# An antibody against a TldD/E domain, change by change

The target is a metalloprotease TldD/E N-terminal domain-containing protein. The site approached by this antibody Fv consists of beta strands, the turn between them, and neighbouring helices and loops, with a mix of charged and nonpolar side chains.

Target sequence: MRESPVSAARTAIGDHLRSLVYFTANGHDQIYLRSDLERGADVDRSAENERLGFPSMAAYGDSELGDYRFTVRAFSRGYVVRVIAGDRGAFATTDEMPISEFEEVATAIEKVLEEAR

Starting antibody: VH: QVQLQQSGPRLVRPSQTLSLTCAISGDSDDDEIQFWSWIRQSPSRGLEWLGRTYYDDEWKNDYAVSVKSRITVNPDTSRNQFTLQLNSVTPEDTALYYCAREKPWGEYHVPKVFAYWGQGTLVTVSS VL: QSALTQPASVSGSPGQSITISCTGTSSDGRLSGFVNWYQQHPDKAPKVLLYENNQRPSGVSSRFSGSKSGNTASLTISGLQAEDQADYHCSSRPDSNTWVFGGGTKLTVL

A model of the two together, with the target as the first chain:
């Protein structure tokens, strides 16, 4: 039995996962919200801001650092972890969590993007 | 390939419970979470999503606020079916009722569409 | 009242283009996510016409196109044909767990 993208992200990130949003240049869809939370106005702003990643990735197209992997934004009470692959993207919002876990979080998000293709 | 076949009474008296069954057949991708919804259609309100059931570590439900106090959607995994119960009906519940399945994540490269619909059951609520 | 506003009816002649609007409110964010469109012929269940605002499933003619700007989504049918006479419904997700539909638009091909 193949896990759903949401279940895989919850397994990889655990209770720190707050929400998961899938997006393209055309819009977004919130695909997970932790049951103790209510949809806030910030989800639309966050999605609009993260869609700006598509043009900004062009600026890094030939980086000496190699291919883009993921973006982390740190806030006083949590994080945004965003992945963009081609014309698709997704981001997770999390409670405070160890920085050492961000690569695993990004991998879980990449799995969501692969499932959406 | 997935096919949804509805059954249930077509006439229900006011204050009674409307009960409908949706039987699922054909091949599906059982590896993904499957969302089983009920949607109704009337001339005055158009299409109206009522609620859904789905399995994610346990069976869960989401219901539209307009019917939340009266609705129950239940799986019947032994018969590969799911049911709608709508309590305390009034003539305003007269509608064409559909069961529908949300497209599994990835099938149309969209996370959420109603790709599969039952044939519809016109339920009349009257004395 | 439906949560999304569509015109009750539109009409056009064969060969023309028509546009059907679907409007939410900006204060509740009802069109903040993707908009889907369904076509429904008489006595038939709705069928997916467009998803993610403007994407066509396999088998849907390129005469159907979609757009979204602000709180308004639009379905455009070019080269109108008799078989396009049907009801058209928009839908969106106000949150991750629920759906809303527009009131529906009856298209008459004259």
């Amino acid at each position: 039995m193949r896990e759903s993208p949401v279940s895989a992200a919850r397994t990889a990130i655990g209770d720190h996962l707050r929400s998961l949003v899938y997006f393209t240049a055309n819009g977004h869809d919130q695909i997970y919200l932790r049951s103790d939370l209510e949809r806030g106005a910030d989800v639309d702003r966050s999605a609009e801001n993260e869609r700006l990643g598509f043009p900004s990735m062009a600026a890094y197209g030939d980086s000496e650092l190699g291919d883009y992997r993921f973006t982390v934004r740190a806030f006083s009470r949590g994080y945004v972890v965003r992945v963009i692959a081609g014309d698709r993207g997704a981001f997770a919002t999390t409670d405070e969590m160890p920085i050492s876990e961000f690569e695993e979080v990004a991998t879980a998000i990449e799995k969501v993007l692969e499932e959406a293709r | 390939q997935v096919q949804l076949q509805q059954s249930g009474p077509r006439l229900v008296r006011p204050s009674q419970t409307l009960s409908l069954t949706c039987a699922i057949s054909g091949d599906s991708d059982d590896d993904e979470i499957q969302f089983w919804s009920w949607i109704r259609q009337s001339p005055s309100r158009g299409l109206e999503w009522l609620g859904r059931t789905y399995y994610d570590d346990e069976w869960k439900n989401d219901y539209a606020v307009s019917v939340k106090s009266r609705i129950t959607v239940n799986p019947d995994t032994s018969r590969n079916q799911f049911t709608l119960q709508l309590n305390s009906v009034t003539p305003e519940d007269t509608a064409l009722y559909y069961c529908a399945r949300e497209k599994p994540w990835g099938e149309y490269h969209v996370p959420k569409v109603f790709a599969y619909w039952g044939q519809g059951t016109l339920v009349t609520v009257s004395s | 009242q439906s949560a999304l506003t569509q015109p009750a009816s539109v009409s056009g002649s064969p060969g023309q283009s028509i546009t059907i609007s679907c409007t939410g409110t900006s204060s509740d964010g009802r069109l903040s996510g993707f908009v889907n469109w369904y076509q429904q012929h008489p006595d038939k269940a709705p069928k997916v016409l467009l998803y993610e605002n403007n994407q066509r499933p396999s088998g849907v003619s390129s005469r159907f196109s979609g757009s979204k700007s602000g709180n308004t989504a639009s379905l455009t049918i070019s080269g109108l044909q008799a078989e396009d006479q049907a009801d058209y419904h928009c839908s969106s997700r106000p949150d991750s767990n629920t759906w809303v539909f527009g009131g529906g638009t009856k298209l008459t091909v004259l």

Every structure here is computed, as is every verdict on whether a change helps, harms or maintains binding; nothing is measured. Residues are numbered sequentially along each chain, not by an antibody scheme. Each round is compared with the running best, initially the starting antibody, and only improvements carry forward.

## CDR-H3 and the light-chain loops

Q: Round 1 makes heavy-chain W105F in CDR-H3. What does a smaller ring do?

A: By the model, the antibody is about as likely to bind as before. Heavy-chain Trp105 rests against target Pro5, Tyr22, Val112 and Ala116, whereas phenylalanine only grazes Glu115. Heavy-chain His109 now meets target Ala116, which may offset some of the loss.

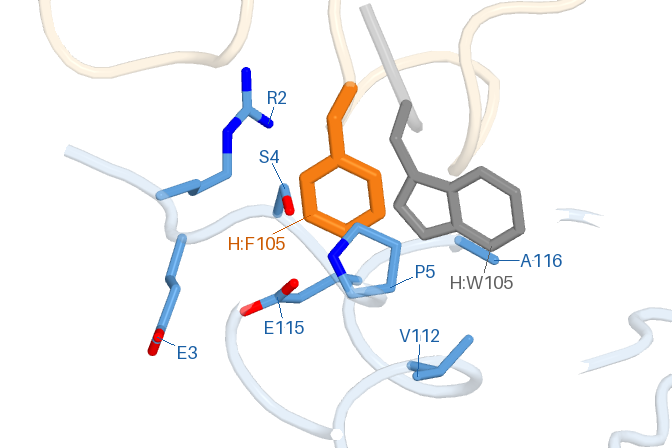
Heavy-chain W105F, with the old side chain in gray, the new one in orange, and target residues including Pro5, Val112, Glu115 and Ala116 in blue. Throughout, dashed lines are the polar contacts of just the one model drawn; the description keeps to bonds found in a majority of the models.

Q: In round 2, light-chain F34Y adds a hydroxyl in CDR-L1. How does it fare?

A: The variant is less likely to bind, by the model. Light-chain Phe34 lies against target Tyr22, Thr24, Gly27, His28 and Asp29, and its backbone hydrogen-bonds to that of His28. The tyrosine version cannot be placed reliably, so the idea that this niche has no room for a hydroxyl remains an inference.

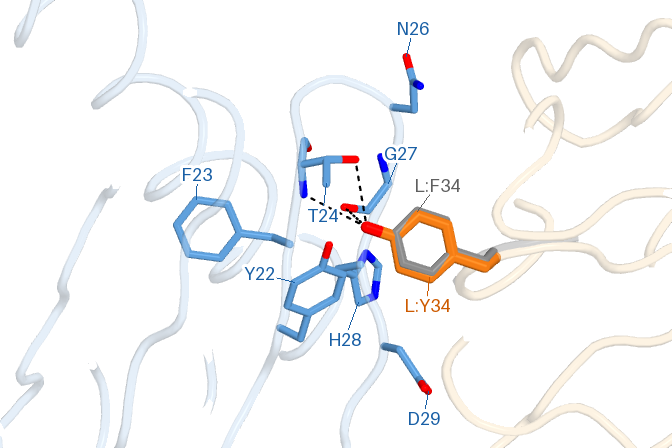
Light-chain F34Y beside target Tyr22, Thr24, Gly27, His28 and Asp29.

Q: What comes of heavy-chain P111W, in CDR-H3, in round 3?

A: The predicted chance of binding holds about level. Proline has no consistent partner, and the much larger tryptophan just brushes target Asp29. The antibody shifts, separating the positive charges of heavy-chain Lys60 and target Arg10, without a net benefit.

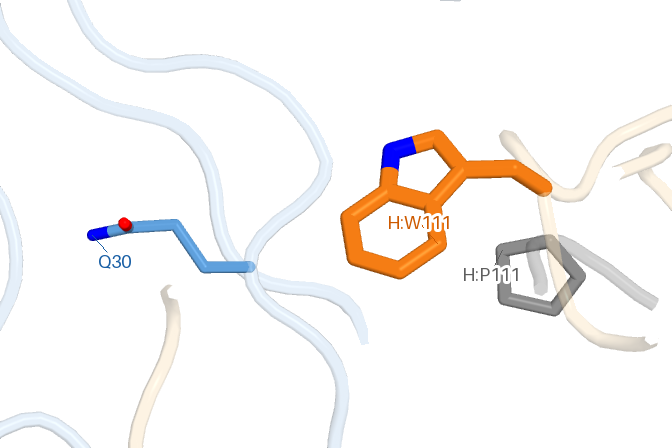
Heavy-chain P111W near target Gln30, with the old antibody laid onto the new pose.

Q: Round 4 tries light-chain Q55Y in CDR-L2. Does a ring matter here?

A: The model finds binding about equally likely. Glutamine makes no lasting contact, and tyrosine only skims target Asn26 and Asp87. Elsewhere, light-chain Arg30 gains a salt bridge to target Asp44 while light-chain Asp95 leaves target Arg39, so gains and losses may cancel.

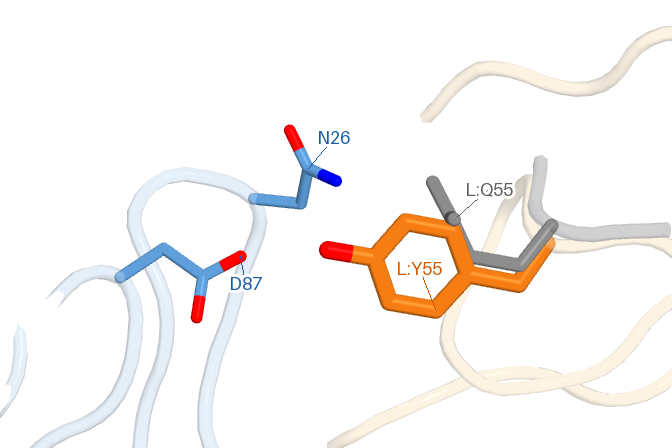
Light-chain Q55Y with target Asn26 and Asp87.

Q: Round 5 combines heavy-chain K60D in CDR-H2, light-chain F34A in CDR-L1 and light-chain D95H in CDR-L3. What happens?

A: Binding becomes far less likely, by the model, and no dependable complex emerges. The changes remove a positive charge near target Arg10, the ring lying on the target's strands, and an aspartate against target Arg39. Losing the ring is a plausible cause, given round 2, but this round cannot separate the three.

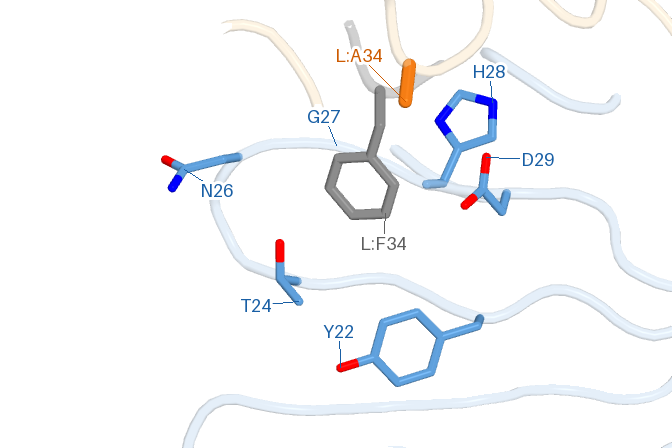
Light-chain F34A among target Tyr22, Thr24, Asn26, His28 and Asp29.

## Around target Asn26 and Arg10

Q: How does light-chain N53T, in CDR-L2, do in round 6?

A: This design is far more likely to bind, by the model, and becomes the running best. Threonine keeps asparagine's hydrogen bond to the backbone of target Asn26 and also nestles against that residue. Its compact pairing of hydroxyl and methyl probably suits the turn.

The whole antibody shifts too. Light-chain Phe34 reaches target Asn26, and light-chain Ser32 gains a backbone hydrogen bond with target Arg51. Target Arg10 forms a salt bridge with heavy-chain Asp57 and is no longer close to heavy-chain Lys60.

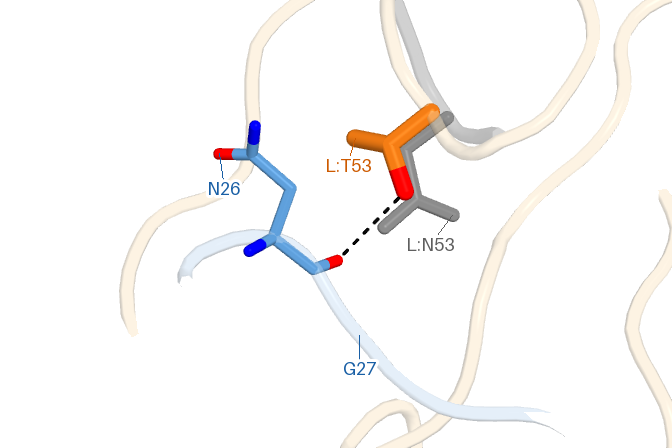
Light-chain N53T beside target Asn26 and Gly27.

Q: Round 7 makes heavy-chain D56L in CDR-H2. What does a nonpolar side chain do there?

A: It leaves the design less likely to bind, by the model. Heavy-chain Asp56 forms a salt bridge with target Arg10, which leucine scarcely reaches. The missing charge pair probably explains the decline.

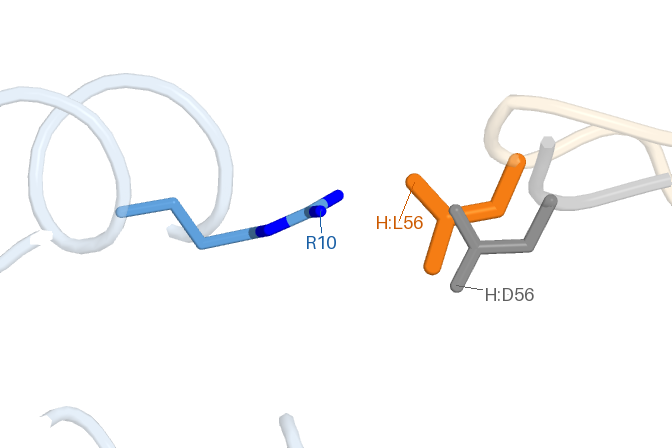
Heavy-chain D56L with target Arg10.

Q: What about light-chain T53H, in CDR-L2, in round 8?

A: The model makes this variant far less likely to bind. Threonine both hydrogen-bonds to and rests on target Asn26, while the histidine version has no trustworthy placement. Histidine can also form hydrogen bonds, so its ring may simply be too bulky where asparagine and threonine fit.

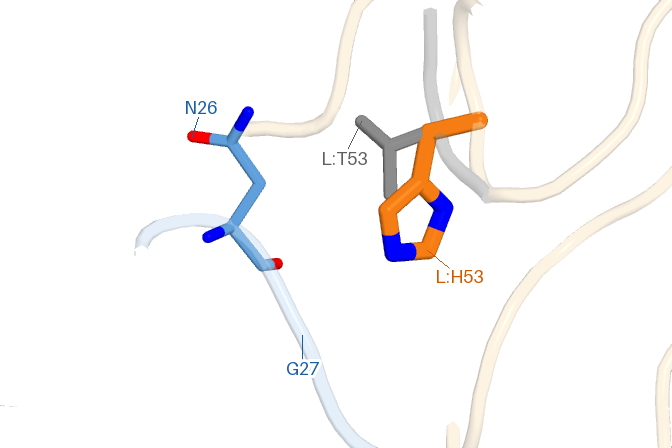
Light-chain T53H next to target Asn26 and Gly27.

## The heavy-chain loops and CDR-L2

Q: Round 9 introduces a negative charge into CDR-H3 with heavy-chain H109E. What follows?

A: Predicted binding is about as likely as before, and neither side chain holds a contact with the target. Light-chain Glu52 settles against target Tyr22, while heavy-chain Asp57 loses its salt bridge to target Arg10.

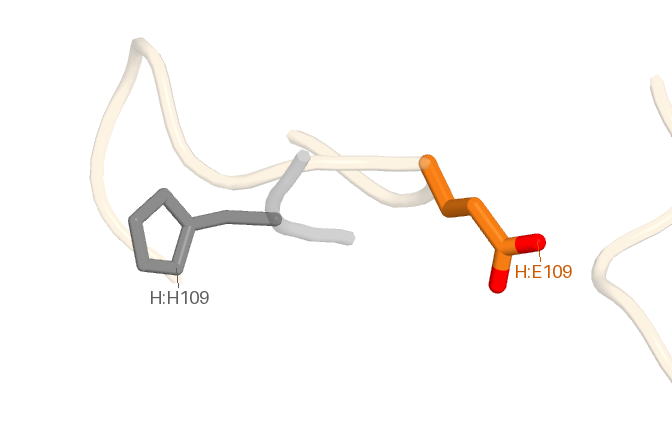
Heavy-chain H109E, with the old antibody laid onto the new pose and no target residue near enough to draw.

Q: Round 10 removes a negative charge from CDR-L2 with light-chain E52V. What is the effect?

A: By the model, the result is far less likely to bind. Glutamate makes only glancing contact with target Tyr22 and Asn26, yet with valine the complex cannot be modelled confidently. Those faint contacts do not explain so large a drop.

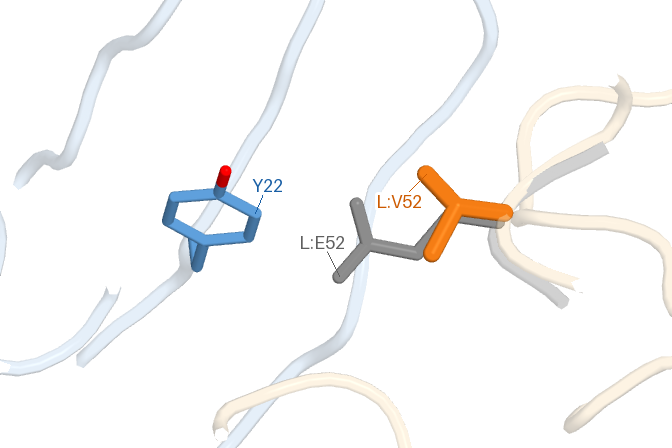
Light-chain E52V near target Tyr22.

Q: Does heavy-chain E107Q, in CDR-H3, alter things in round 11?

A: The modelled likelihood of binding hardly moves. Glutamate grazes target Glu115, and neutral glutamine grazes both Glu115 and Arg2. Heavy-chain Val110 gains contact with target Ile31, while light-chain Ser96 loses its hydrogen bond to target Gln30.

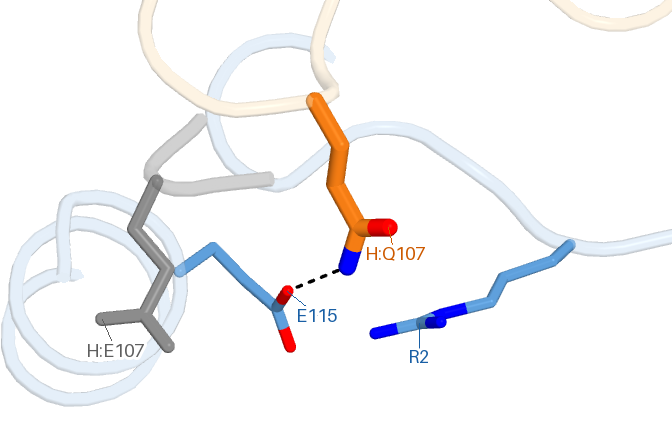
Heavy-chain E107Q with target Arg2 and Glu115, the old antibody laid onto the new pose.

Q: Round 12 swaps acid for amide in CDR-H1 with heavy-chain D31N. How does it compare?

A: The two are about equally likely to bind, by the model. Asparagine still leans on target Arg2 but lacks aspartate's hydrogen bond to its backbone. The links from heavy-chain Asp57 to target Arg10 and from light-chain Ser96 to target Gln30 also lapse, suggesting that these bonds are dispensable.

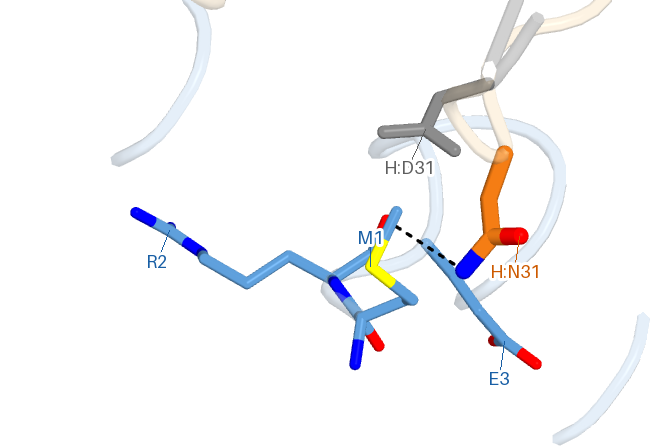
Heavy-chain D31N beside target Met1, Arg2 and Glu3.

Q: What does heavy-chain Y108K do in CDR-H3 in round 13?

A: It leaves the predicted odds of binding much the same. Tyrosine lightly touches target Arg2 and Glu115, and lysine only skims target Glu115, Ala116 and Arg117. Heavy-chain Glu107 gains a salt bridge to target Arg2, perhaps offset as target Arg10 loses heavy-chain Asp57 and again nears heavy-chain Lys60.

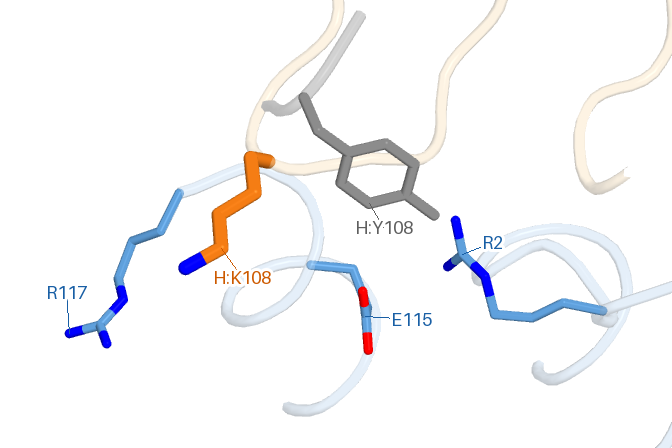
Heavy-chain Y108K with target Arg2, Glu115 and Arg117.

## CDR-L3, CDR-H3 and the target's strands

Q: Round 14 places light-chain S96I in CDR-L3. How does trading a hydroxyl for hydrocarbon turn out?

A: The design is more likely to bind, by the model, so S96I joins N53T in the running best. Serine touches and hydrogen-bonds to target Gln30. Isoleucine gives up that bond but lies along target Gln30, Ile31, Tyr32 and Leu33. Covering this largely nonpolar stretch probably outweighs both that loss and the lapse of heavy-chain Asp57's salt bridge to target Arg10.

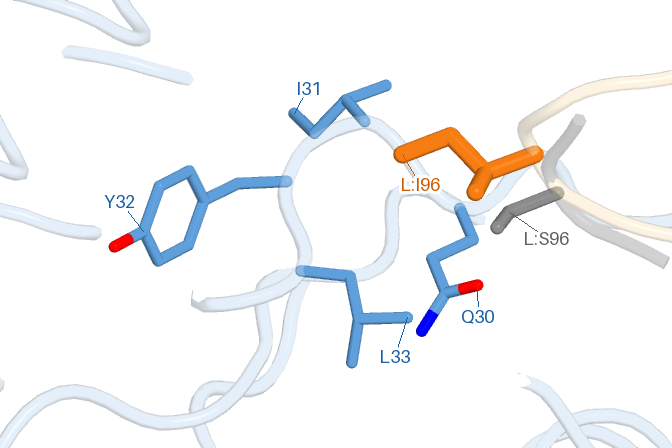
Light-chain S96I with target Gln30, Ile31, Tyr32 and Leu33.

Q: Round 15 combines heavy-chain W105I and P111T in CDR-H3 with light-chain N97H in CDR-L3. What is the result?

A: Binding is more likely, by the model, and all three enter the running best. Heavy-chain Trp105 has no stable contact by this stage, and neither does isoleucine. Heavy-chain Pro111 brushes target Asp29, while threonine brushes Tyr22 as well. Light-chain Asn97 rests on target Arg39, a contact histidine drops.

Elsewhere, heavy-chain Tyr108 meets target Leu113, and light-chain Arg93 loosens from target Asp29. These contacts offer no clear explanation, and no single change can take the credit.

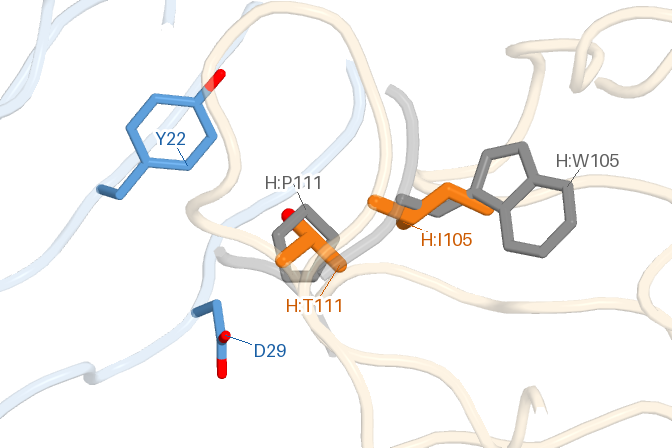
Heavy-chain P111T and W105I with target Tyr22 and Asp29.

Q: In round 16, light-chain R93K exchanges positive side chains in CDR-L3. Does the choice matter?

A: The model sees about the same chance of binding, and arginine stays. Both side chains only just reach target Asp29. A new salt bridge between light-chain Asp95 and target Arg39 brings no evident advantage.

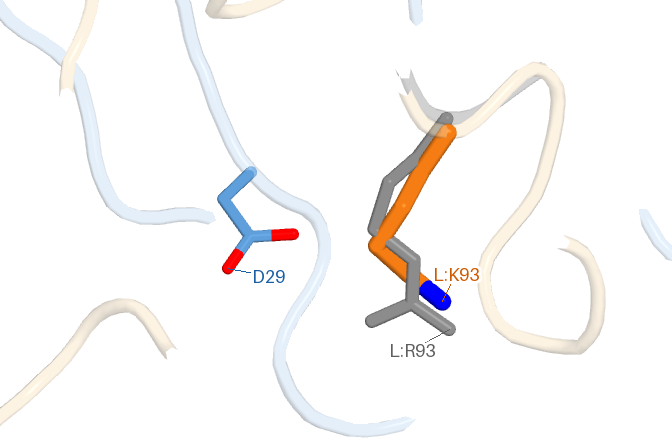
Light-chain R93K near target Asp29.

Q: How does light-chain D95Y, also in CDR-L3, fare in round 17?

A: It is about as likely to bind, by the model, and is not kept. Aspartate lies against target Arg39, and tyrosine extends to target Leu33 too. Hydrogen bonds also appear from light-chain Ser32 to target Glu48 and, through backbone, from light-chain Ile96 to target Gln30. Extra contacts do not guarantee a better prediction.

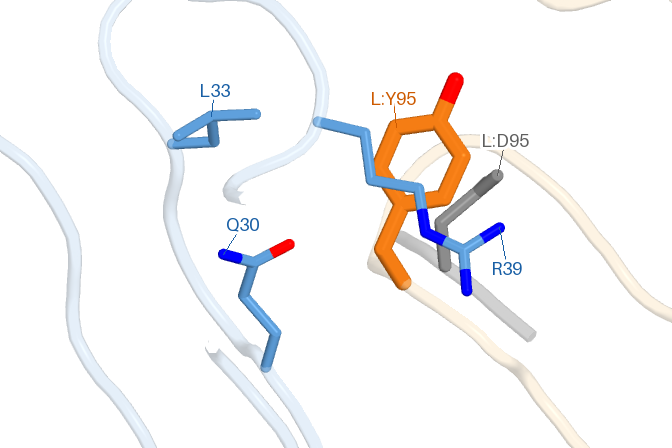
Light-chain D95Y with target Gln30, Leu33 and Arg39.

## The whole interface

The overall best is the round 15 design, carrying light-chain N53T, S96I and N97H with heavy-chain W105I and P111T. By the model, it is far more likely to bind than the start, and its interface is predicted with confidence.

Final antibody: VH: QVQLQQSGPRLVRPSQTLSLTCAISGDSDDDEIQFWSWIRQSPSRGLEWLGRTYYDDEWKNDYAVSVKSRITVNPDTSRNQFTLQLNSVTPEDTALYYCAREKPIGEYHVTKVFAYWGQGTLVTVSS VL: QSALTQPASVSGSPGQSITISCTGTSSDGRLSGFVNWYQQHPDKAPKVLLYETNQRPSGVSSRFSGSKSGNTASLTISGLQAEDQADYHCSSRPDIHTWVFGGGTKLTVL

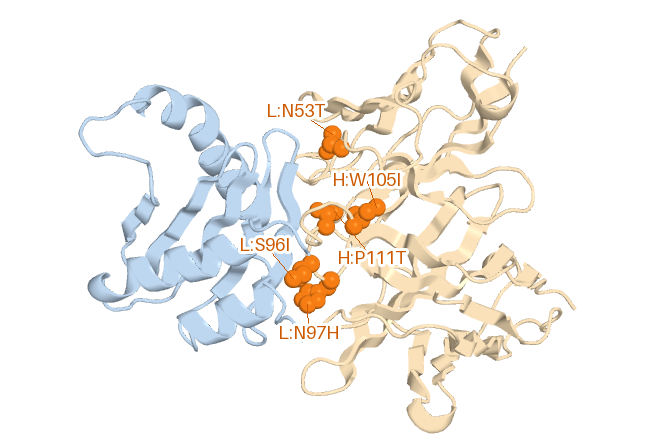
The final complex, with the target pale blue, the antibody pale orange, and side chains that differ from the start as orange spheres.

The predictions favor a light chain fitted closely to the target's strands and turn. That means phenylalanine at light-chain 34 against target Tyr22 and His28, a compact threonine at light-chain 53 bonding to the backbone of target Asn26, and a nonpolar isoleucine at light-chain 96 along target Gln30 to Leu33.

They also favor acids facing target arginines: heavy-chain Asp56 pairs with Arg10, and light-chain Glu52 pairs with Arg88 in the final complex, which may explain its sensitivity. CDR-H3 adds packing, with heavy-chain Tyr108 on target Leu113 and heavy-chain Val110 on target Tyr22, Ile31 and Val112, though this loop tolerates varied side chains where tested.

The changes to avoid, by these predictions, are adding a hydroxyl to light-chain Phe34 or, less certainly, removing its ring; putting a bulky ring at light-chain 53; and replacing heavy-chain Asp56 or light-chain Glu52 with a nonpolar side chain.